A lysine at the end of a short helix lies at the centre of this site on a DNA-binding protein from an unclassified Okeania. Both chains of the starting antibody Fv contact it. All structures and binding outcomes here come from computational prediction, and none has been measured.

Target: MSRISKIQTKGKIDRQVYLKGTVESKAPFLETGAYELTDDTGSIWIFTKAELPEVGTEITIKGRISYQSIVVPELGNQDVGDFYVEEIERVEVENQNQEENEQQ

Starting design: VH: EVQLVESGGGLVQPGGSLRLSCAASGFTDNNGWIHWVRQAPGKGLEWLGEIYPLIGRTDYADSVKGRFTISADTSKNTAYLQMNSLRAEDTAVYYCAREEQIGQFYTLGYWGQGTLVTVSS VL: DIQMTQSPSSLSASVGDRVTITCRASQDIYDELAWYQQKPGKAPKLLIYSASYLESGVPSRFSGSGSGTDFTLTISSLQPEDFATYYCQQDYGNPYTFGQGTKVEIK

Predicted structure:
Amino acid sequence: MSRISKIQTKGKIDRQVYLKGTVESKAPFLETGAYELTDDTGSIWIFTKAELPEVGTEITIKGRISYQSIVVPELGNQDVGDFYVEEIERVEVENQNQEENEQQ
Amino acid sequence: EVQLVESGGGLVQPGGSLRLSCAASGFTDNNGWIHWVRQAPGKGLEWLGEIYPLIGRTDYADSVKGRFTISADTSKNTAYLQMNSLRAEDTAVYYCAREEQIGQFYTLGYWGQGTLVTVSS
Amino acid sequence: DIQMTQSPSSLSASVGDRVTITCRASQDIYDELAWYQQKPGKAPKLLIYSASYLESGVPSRFSGSGSGTDFTLTISSLQPEDFATYYCQQDYGNPYTFGQGTKVEIK
Repeated sequence: MSRISKIQTKGKIDRQVYLKGTVESKAPFLETGAYELTDDTGSIWIFTKAELPEVGTEITIKGRISYQSIVVPELGNQDVGDFYVEEIERVEVENQNQEENEQQ
Repeated sequence: EVQLVESGGGLVQPGGSLRLSCAASGFTDNNGWIHWVRQAPGKGLEWLGEIYPLIGRTDYADSVKGRFTISADTSKNTAYLQMNSLRAEDTAVYYCAREEQIGQFYTLGYWGQGTLVTVSS
Repeated sequence: DIQMTQSPSSLSASVGDRVTITCRASQDIYDELAWYQQKPGKAPKLLIYSASYLESGVPSRFSGSGSGTDFTLTISSLQPEDFATYYCQQDYGNPYTFGQGTKVEIK
């Protein structure tokens, strides 16, 4: 289980990670959508083709780290882009008292 | 063989500038973060900053922000530490380091031998 | 910034002794802690990552424990080659920060 802040500071493009957090907001698109996943370390956008989860839901996902470059000519072609996650699999949290955790 | 080699250290006057190099070899790819860490004589370790060479993203410790700049040249598998406005307290051995390639890749498993920077009149 | 406090700052021990070094974080860092060994004139060498996992090639007499804010490095039977300075380091967040170090001297 990766902490969300680590993706922002140590993220590696195309690395697969497991994230757990609470859905803080969502943005639907035509065939896809995005939702903001938050843990106690930070927040990150998750892009998905699956049904968007309800705000306030706690979920665990498997995703792939990606990076969106945003080059601003007015800032001397500085890249103000950021990391995001593409959802591969939505893993439900079944029973918190009985869940066996995989150790890293 | 995986290896990091620092170079470019030496004697410099206060207010001067110096550029250190960190040459990386033997890694399976360039998909990793390069870190700079220094150690003043007889003192502990201080993290200075990092770079992700594939996109050039950096971060810095407050103690060096604005004076030091980290960059990378992926065609040479080399990261750089540009140090400006040097002060006596910047005297240290400067290491570059990289996270593990397998397992826990946030921890600094690879270190160079270090290069000495002396800032003195 | 997350401050890391090591104790003791130095210790002397005999070959075969059990040595314990502690490290305290100024906030919860979960298991995001590493231990390093540094011999004079050499770079730090990673011993323990994620609080308790032994790095490849490190002797099994080294072990780490703890979570949250309190962490311990243990050398179960001190050997002459273990004369060194030991550092803890949190990798929970930037900036990475190190403890002040513990110098282990052989009597």

H: and L: mark heavy- and light-chain residues, numbered sequentially along each chain; unprefixed residues, such as the central Lys10, are the target's. Each mutant derives from, and is compared with, the reference: the best design so far.

## Mutant 1

H:tryptophan 33 to glutamine accompanies H:phenylalanine 105 to tryptophan. In CDR-H1, H:Trp33 lies against Thr9, Lys10, Lys12 and Phe83 and hydrogen-bonds to the target backbone; H:Phe105 in CDR-H3 lacks stable contacts. Predicted binding is essentially unchanged, so the reference stays. The glutamine only grazes the target and the new tryptophan stays unengaged, leaving this tolerance unexplained.

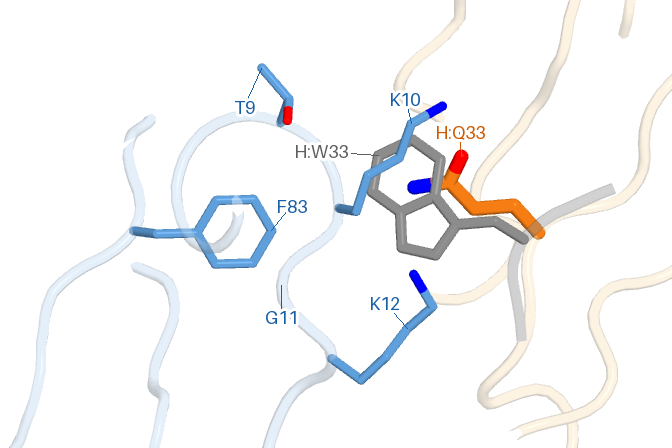
H:tryptophan 33 (gray) to glutamine (orange), with target residues Thr9 through Lys12 and Phe83 (blue). The close-ups each come from a single predicted structure, whose polar contacts are dashed; the discussion ignores those that don't recur across predictions.

## Mutant 2

H:tyrosine 52 to glutamate replaces a CDR-H2 residue that contacts Lys12, Ile13 and Phe83 and hydrogen-bonds to the Ile13 backbone. Predicted binding is far weaker. No reliable complex emerges, probably because a carboxylate suits this largely nonpolar patch poorly.

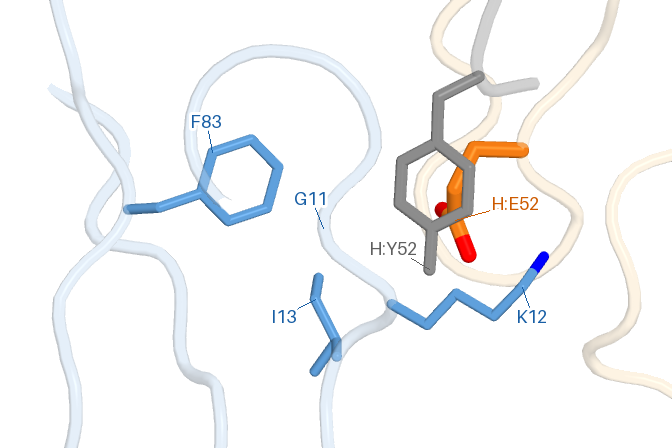
H:tyrosine 52 to glutamate, beside Lys12, Ile13 and Phe83.

## Mutant 3

This mutant combines H:asparagine 31 to threonine, H:phenylalanine 105 to leucine and H:tyrosine 106 to asparagine. H:Asn31 hydrogen-bonds to the Ile13 backbone, H:Phe105 is unengaged, and H:Tyr106 rests against Lys6 and Lys10. The result is much weaker predicted binding. Placement becomes uncertain; losing either the hydrogen bond or the tyrosine ring could contribute.

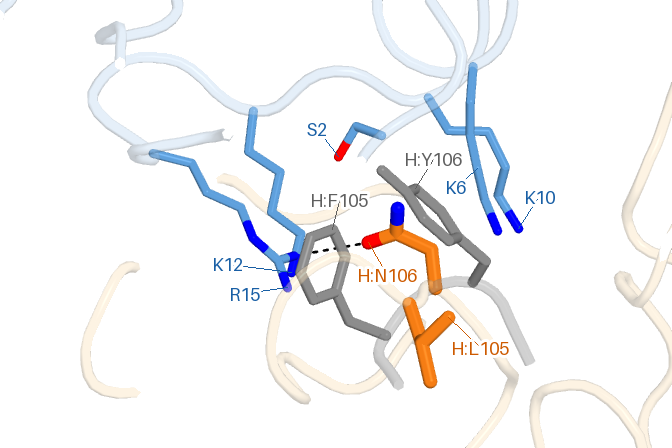
H:tyrosine 106 to asparagine and H:phenylalanine 105 to leucine, with Lys6 and Lys10.

## Mutant 4

H:arginine 57 to glycine comes with L:aspartate 91 to glutamine. The arginine brushes Gln8, Tyr67 and Gly81 through Phe83, while the CDR-L3 aspartate's backbone hydrogen-bonds to Lys6. Predicted binding is weaker. That bond survives, but the antibody shifts and H:Trp33 leaves Thr9, perhaps because glycine loosens CDR-H2.

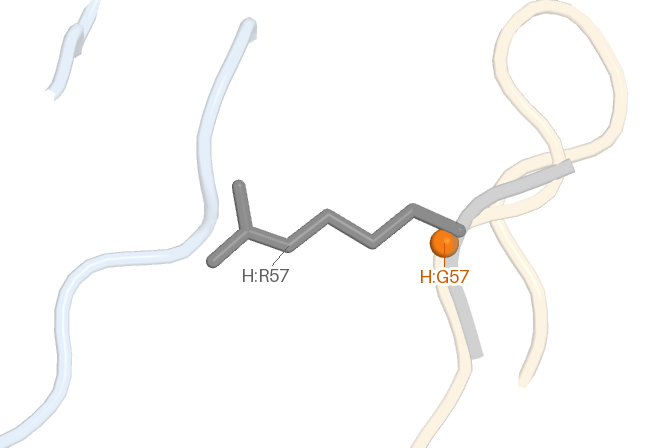
H:arginine 57 to glycine, with the old binder superimposed on the new pose.

## Mutant 5

H:arginine 57 to histidine alters the same lightly touching residue alone. Predicted binding becomes far weaker, with no dependable pose. The arginine's reach or charge may matter more than its slight contacts suggest.

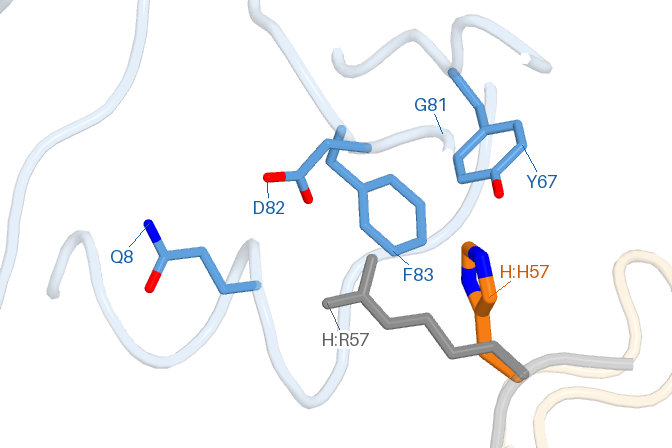
H:arginine 57 to histidine, overlaid on the earlier pose, with Gln8, Asp82 and Phe83.

## Mutant 6

H:asparagine 31 to aspartate and L:aspartate 91 to serine alter hydrogen-bond partners of Ile13 and Lys6, respectively. Together they give weaker predicted binding. Serine keeps the backbone bond to Lys6, but the Ile13 bond disappears, plausibly because aspartate lacks asparagine's donor group. The salt bridge from H:Glu99 to Lys12 also breaks.

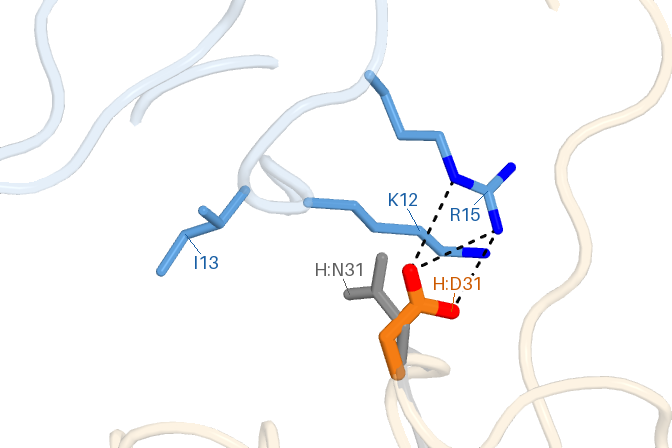
H:asparagine 31 to aspartate, with Lys12, Ile13 and Arg15.

## Mutant 7

H:glutamate 99 to leucine replaces the CDR-H3 residue salt-bridged to Lys12. Predicted binding is stronger, and this becomes the reference. Leucine settles against Lys10, while Lys12 loses its H:Trp33 contact and lies near the like-charged H:Arg98. Covering the hydrocarbon stem of Lys10 apparently outweighs these costs.

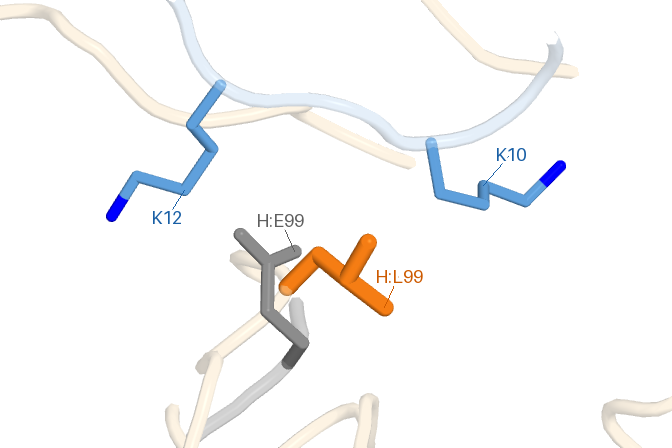
H:glutamate 99 to leucine, with Lys10 and Lys12.

## Mutant 8

The changes are H:tyrosine 52 to arginine, H:glutamine 101 to tyrosine and H:tyrosine 106 to phenylalanine. H:Tyr52 contacts Lys12, Ile13 and Phe83, H:Gln101 skims Lys12 and Arg15, and H:Tyr106 meets Lys6 and Lys10. Predicted binding is far weaker. The antibody cannot be placed reliably, possibly because arginine substitutes positive charge for a ring beside Lys12.

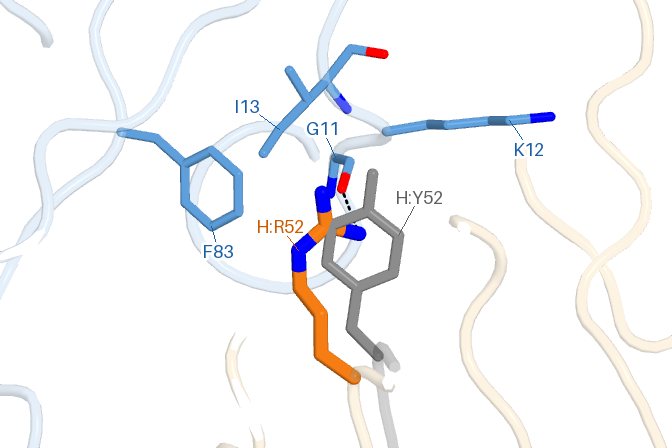
H:tyrosine 52 to arginine, with Lys12, Ile13 and Phe83.

## Mutant 9

H:glutamine 101 to phenylalanine joins H:phenylalanine 105 to threonine. The former position skims Lys12 and Arg15; the latter has no regular partner. Predicted binding holds about level, and neither change is kept. H:Phe101 now leans on Arg15, without evident net benefit.

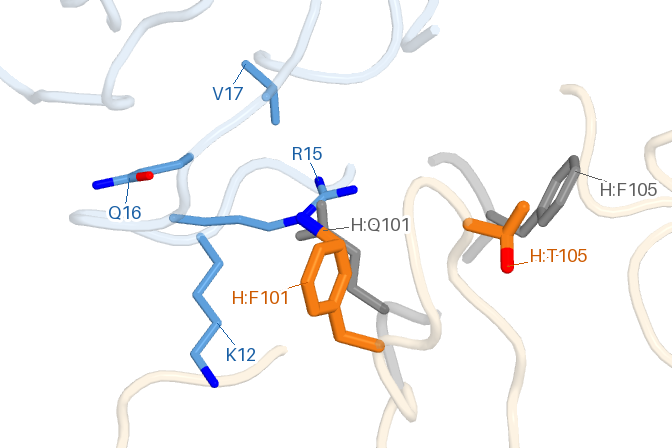
H:glutamine 101 to phenylalanine and H:phenylalanine 105 to threonine, with Arg15 and Val17.

## Mutant 10

H:asparagine 31 to tryptophan accompanies L:aspartate 31 to tryptophan and L:glutamate 32 to tyrosine. The asparagine engages Lys12 and Ile13; both CDR-L1 acids pair with Arg3, and L:Glu32 also with Lys6. Much weaker predicted binding follows, without a credible pose. Lost charge pairing and added bulk are both plausible causes.

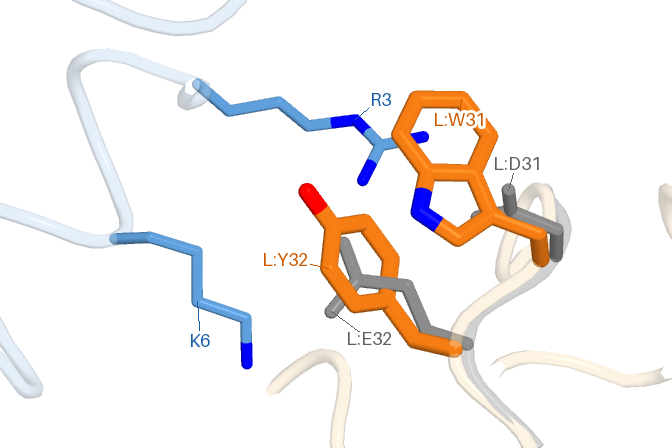
L:glutamate 32 to tyrosine and L:aspartate 31 to tryptophan, overlaid on the earlier pose, with Arg3 and Lys6.

## Mutant 11

This mutant carries H:glutamine 101 to phenylalanine, H:tyrosine 106 to phenylalanine and L:tyrosine 92 to phenylalanine. H:Gln101 skims Lys12 and Arg15, H:Tyr106 contacts Lys6 and Lys10, and L:Tyr92 brushes Lys6. Predicted binding is stronger, so all three enter the reference. H:Phe101 covers Lys12 and Arg15, H:Phe106 additionally reaches Ile7, and H:Gln104 hydrogen-bonds to the Tyr18 backbone; L:Phe92 remains peripheral. Broader nonpolar packing may explain the gain, though no change is isolated.

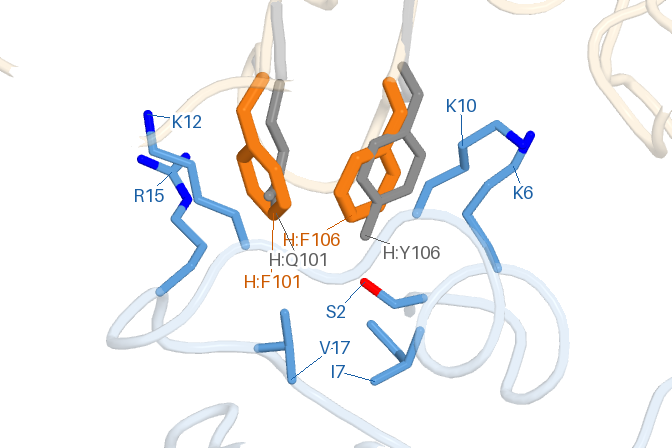
H:tyrosine 106 and H:glutamine 101, each to phenylalanine, with Ile7, Lys10 and Arg15.

## Mutant 12

H:glycine 109 to leucine alters a CDR-H3 position without lasting target contact. Predicted binding is about the same, and the reference stands. Leucine likewise finds no partner.

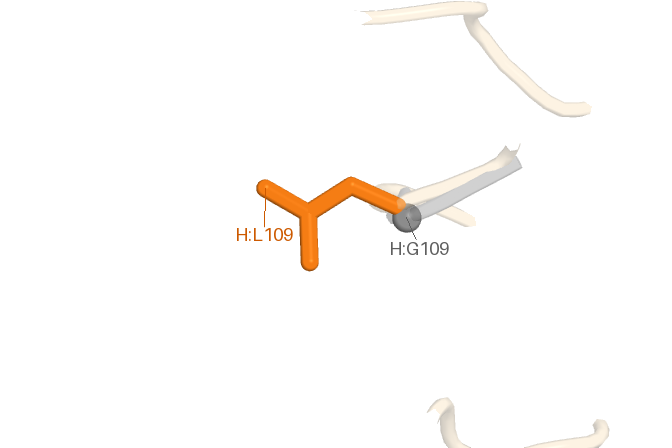
H:glycine 109 to leucine, with no target residue close enough to show.

## Mutant 13

H:tyrosine 52 to arginine is paired with H:arginine 57 to leucine. Both original residues contact Phe83, and they hydrogen-bond to the backbones of Ile13 and Gln8, respectively. The pair makes predicted binding far weaker. As with every H:Tyr52 replacement, no trustworthy pose results, suggesting the tyrosine matters, although either change could be responsible.

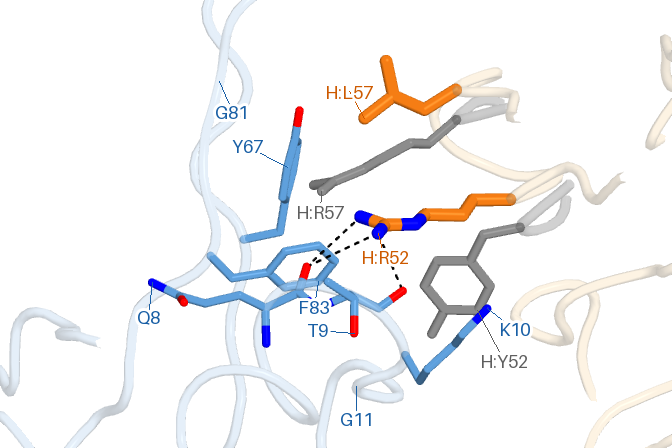
H:tyrosine 52 to arginine and H:arginine 57 to leucine, with Gln8, Tyr67 and Phe83.

## Mutant 14

H:phenylalanine 106 to threonine comes with L:aspartate 31 to threonine and L:asparagine 94 to serine. The ring contacts Lys6, Ile7 and Lys10, the aspartate pairs with Arg3, and the asparagine hydrogen-bonds to Lys10. Predicted binding is weaker. Lys10 trades its bonds with H:Trp33, H:Glu50 and L:Asn94 for others with H:Thr106, L:Glu32 and L:Asp91. These apparently fail to offset reduced packing and a lost Arg3 salt bridge.

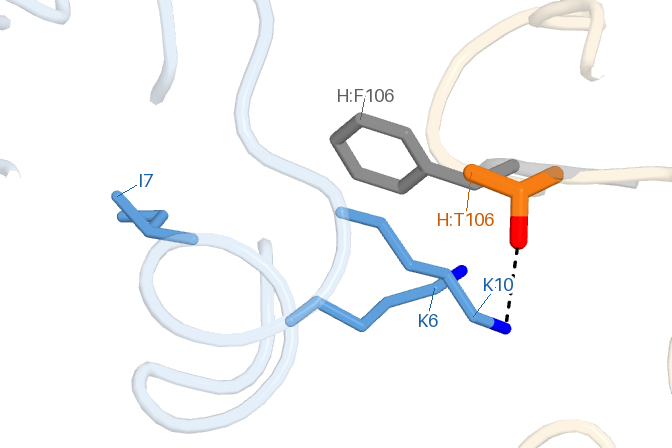
H:phenylalanine 106 to threonine, with Lys6, Ile7 and Lys10.

## Mutant 15

H:tryptophan 33 to alanine replaces a residue that contacts Thr9, Lys10 and Phe83 and hydrogen-bonds to the Lys10 and Gly11 backbone. Predicted binding is much weaker, and placement uncertain. Since mutant 1 tolerates glutamine, the position may need size or hydrogen bonding rather than tryptophan specifically.

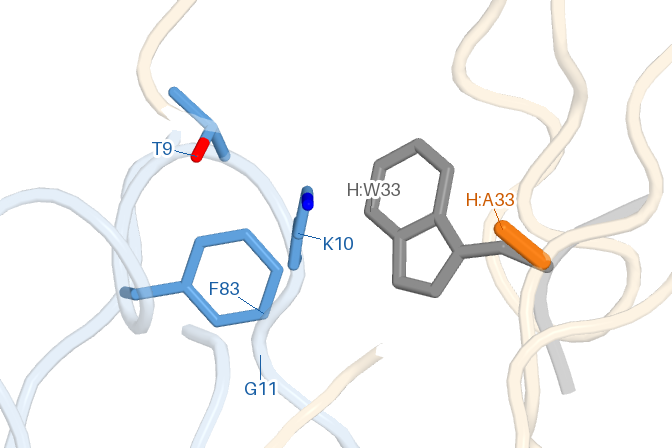
H:tryptophan 33 to alanine, with Thr9, Lys10, Gly11 and Phe83.

## Mutant 16

H:glycine 32 to alanine joins H:glycine 103 to aspartate. The first lacks stable contacts; the second hydrogen-bonds through its backbone to Arg15. Stronger predicted binding makes this the reference. Neither new residue steadily touches the target, though the H:Asn31 backbone gains a bond to Lys12. Contacts explain little here; replacing glycines may stiffen the loops.

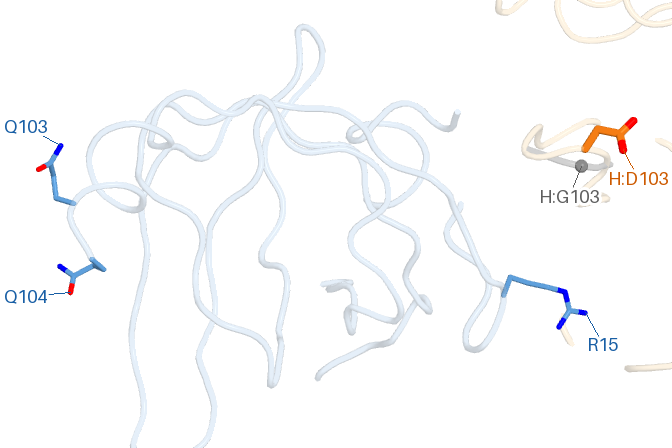
H:glycine 103 to aspartate, with the target's Arg15, Gln103 and Gln104.

## Mutant 17

The changes are H:asparagine 31 to leucine, H:leucine 54 to valine and H:isoleucine 55 to methionine. H:Asn31 bonds to Lys12 and Ile13, H:Leu54 is unengaged, and H:Ile55 contacts Tyr67 and Phe83. Predicted binding comes out weaker. Methionine preserves that packing, valine grazes Ile13, and H:Asp29 pairs with Lys12, but H:Leu31 loses the hydrogen bonds, the likeliest cost.

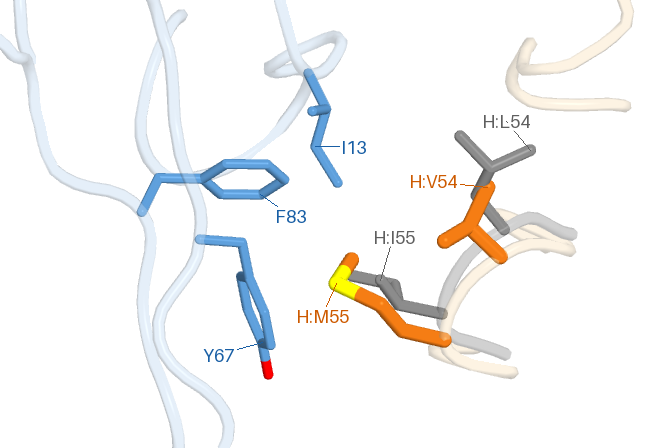
H:isoleucine 55 to methionine and H:leucine 54 to valine, with Ile13, Tyr67 and Phe83.

## Design and site preferences

Mutant 16 is the best design, with far stronger predicted binding than the start. It carries H:Ala32, H:Leu99, H:Phe101, H:Asp103, H:Phe106 and L:Phe92.

Final design: VH: EVQLVESGGGLVQPGGSLRLSCAASGFTDNNAWIHWVRQAPGKGLEWLGEIYPLIGRTDYADSVKGRFTISADTSKNTAYLQMNSLRAEDTAVYYCARLEFIDQFFTLGYWGQGTLVTVSS VL: DIQMTQSPSSLSASVGDRVTITCRASQDIYDELAWYQQKPGKAPKLLIYSASYLESGVPSRFSGSGSGTDFTLTISSLQPEDFATYYCQQDFGNPYTFGQGTKVEIK

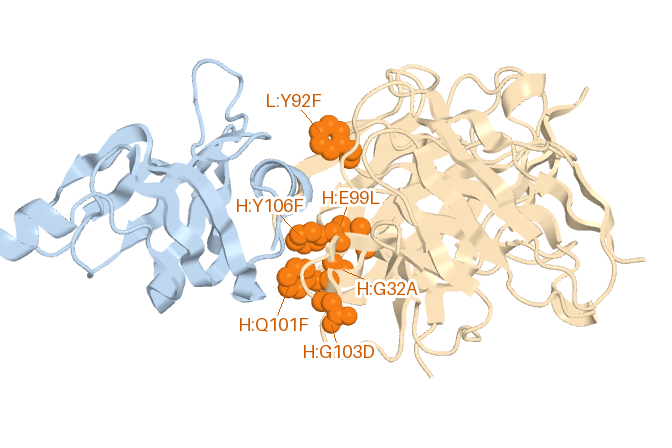
The final complex, target pale blue and binder pale orange, with changed side chains as orange spheres.

The predictions favor enclosing the stem of Lys10 with H:Trp33, H:Leu99, H:Phe106 and L:Tyr96, while H:Glu50 and L:Asn94 meet its charged tip. They favor acids at L:31 and L:32 facing Arg3 and Lys6, asparagine at H:31 and tyrosine at H:52 for the Ile13 backbone, and a nonpolar H:55 with arginine at H:57 beside Phe83. A ring at H:101 and non-glycine residues at H:32 and H:103 have support only in combinations.

The predictions disfavor charge at H:52, alanine at H:33, replacing H:Arg57, and combinations that put small polar residues at H:106 or remove the CDR-L1 acids. Not every lysine at this basic site needs an acidic partner: at H:99, nonpolar packing is favored over a salt bridge.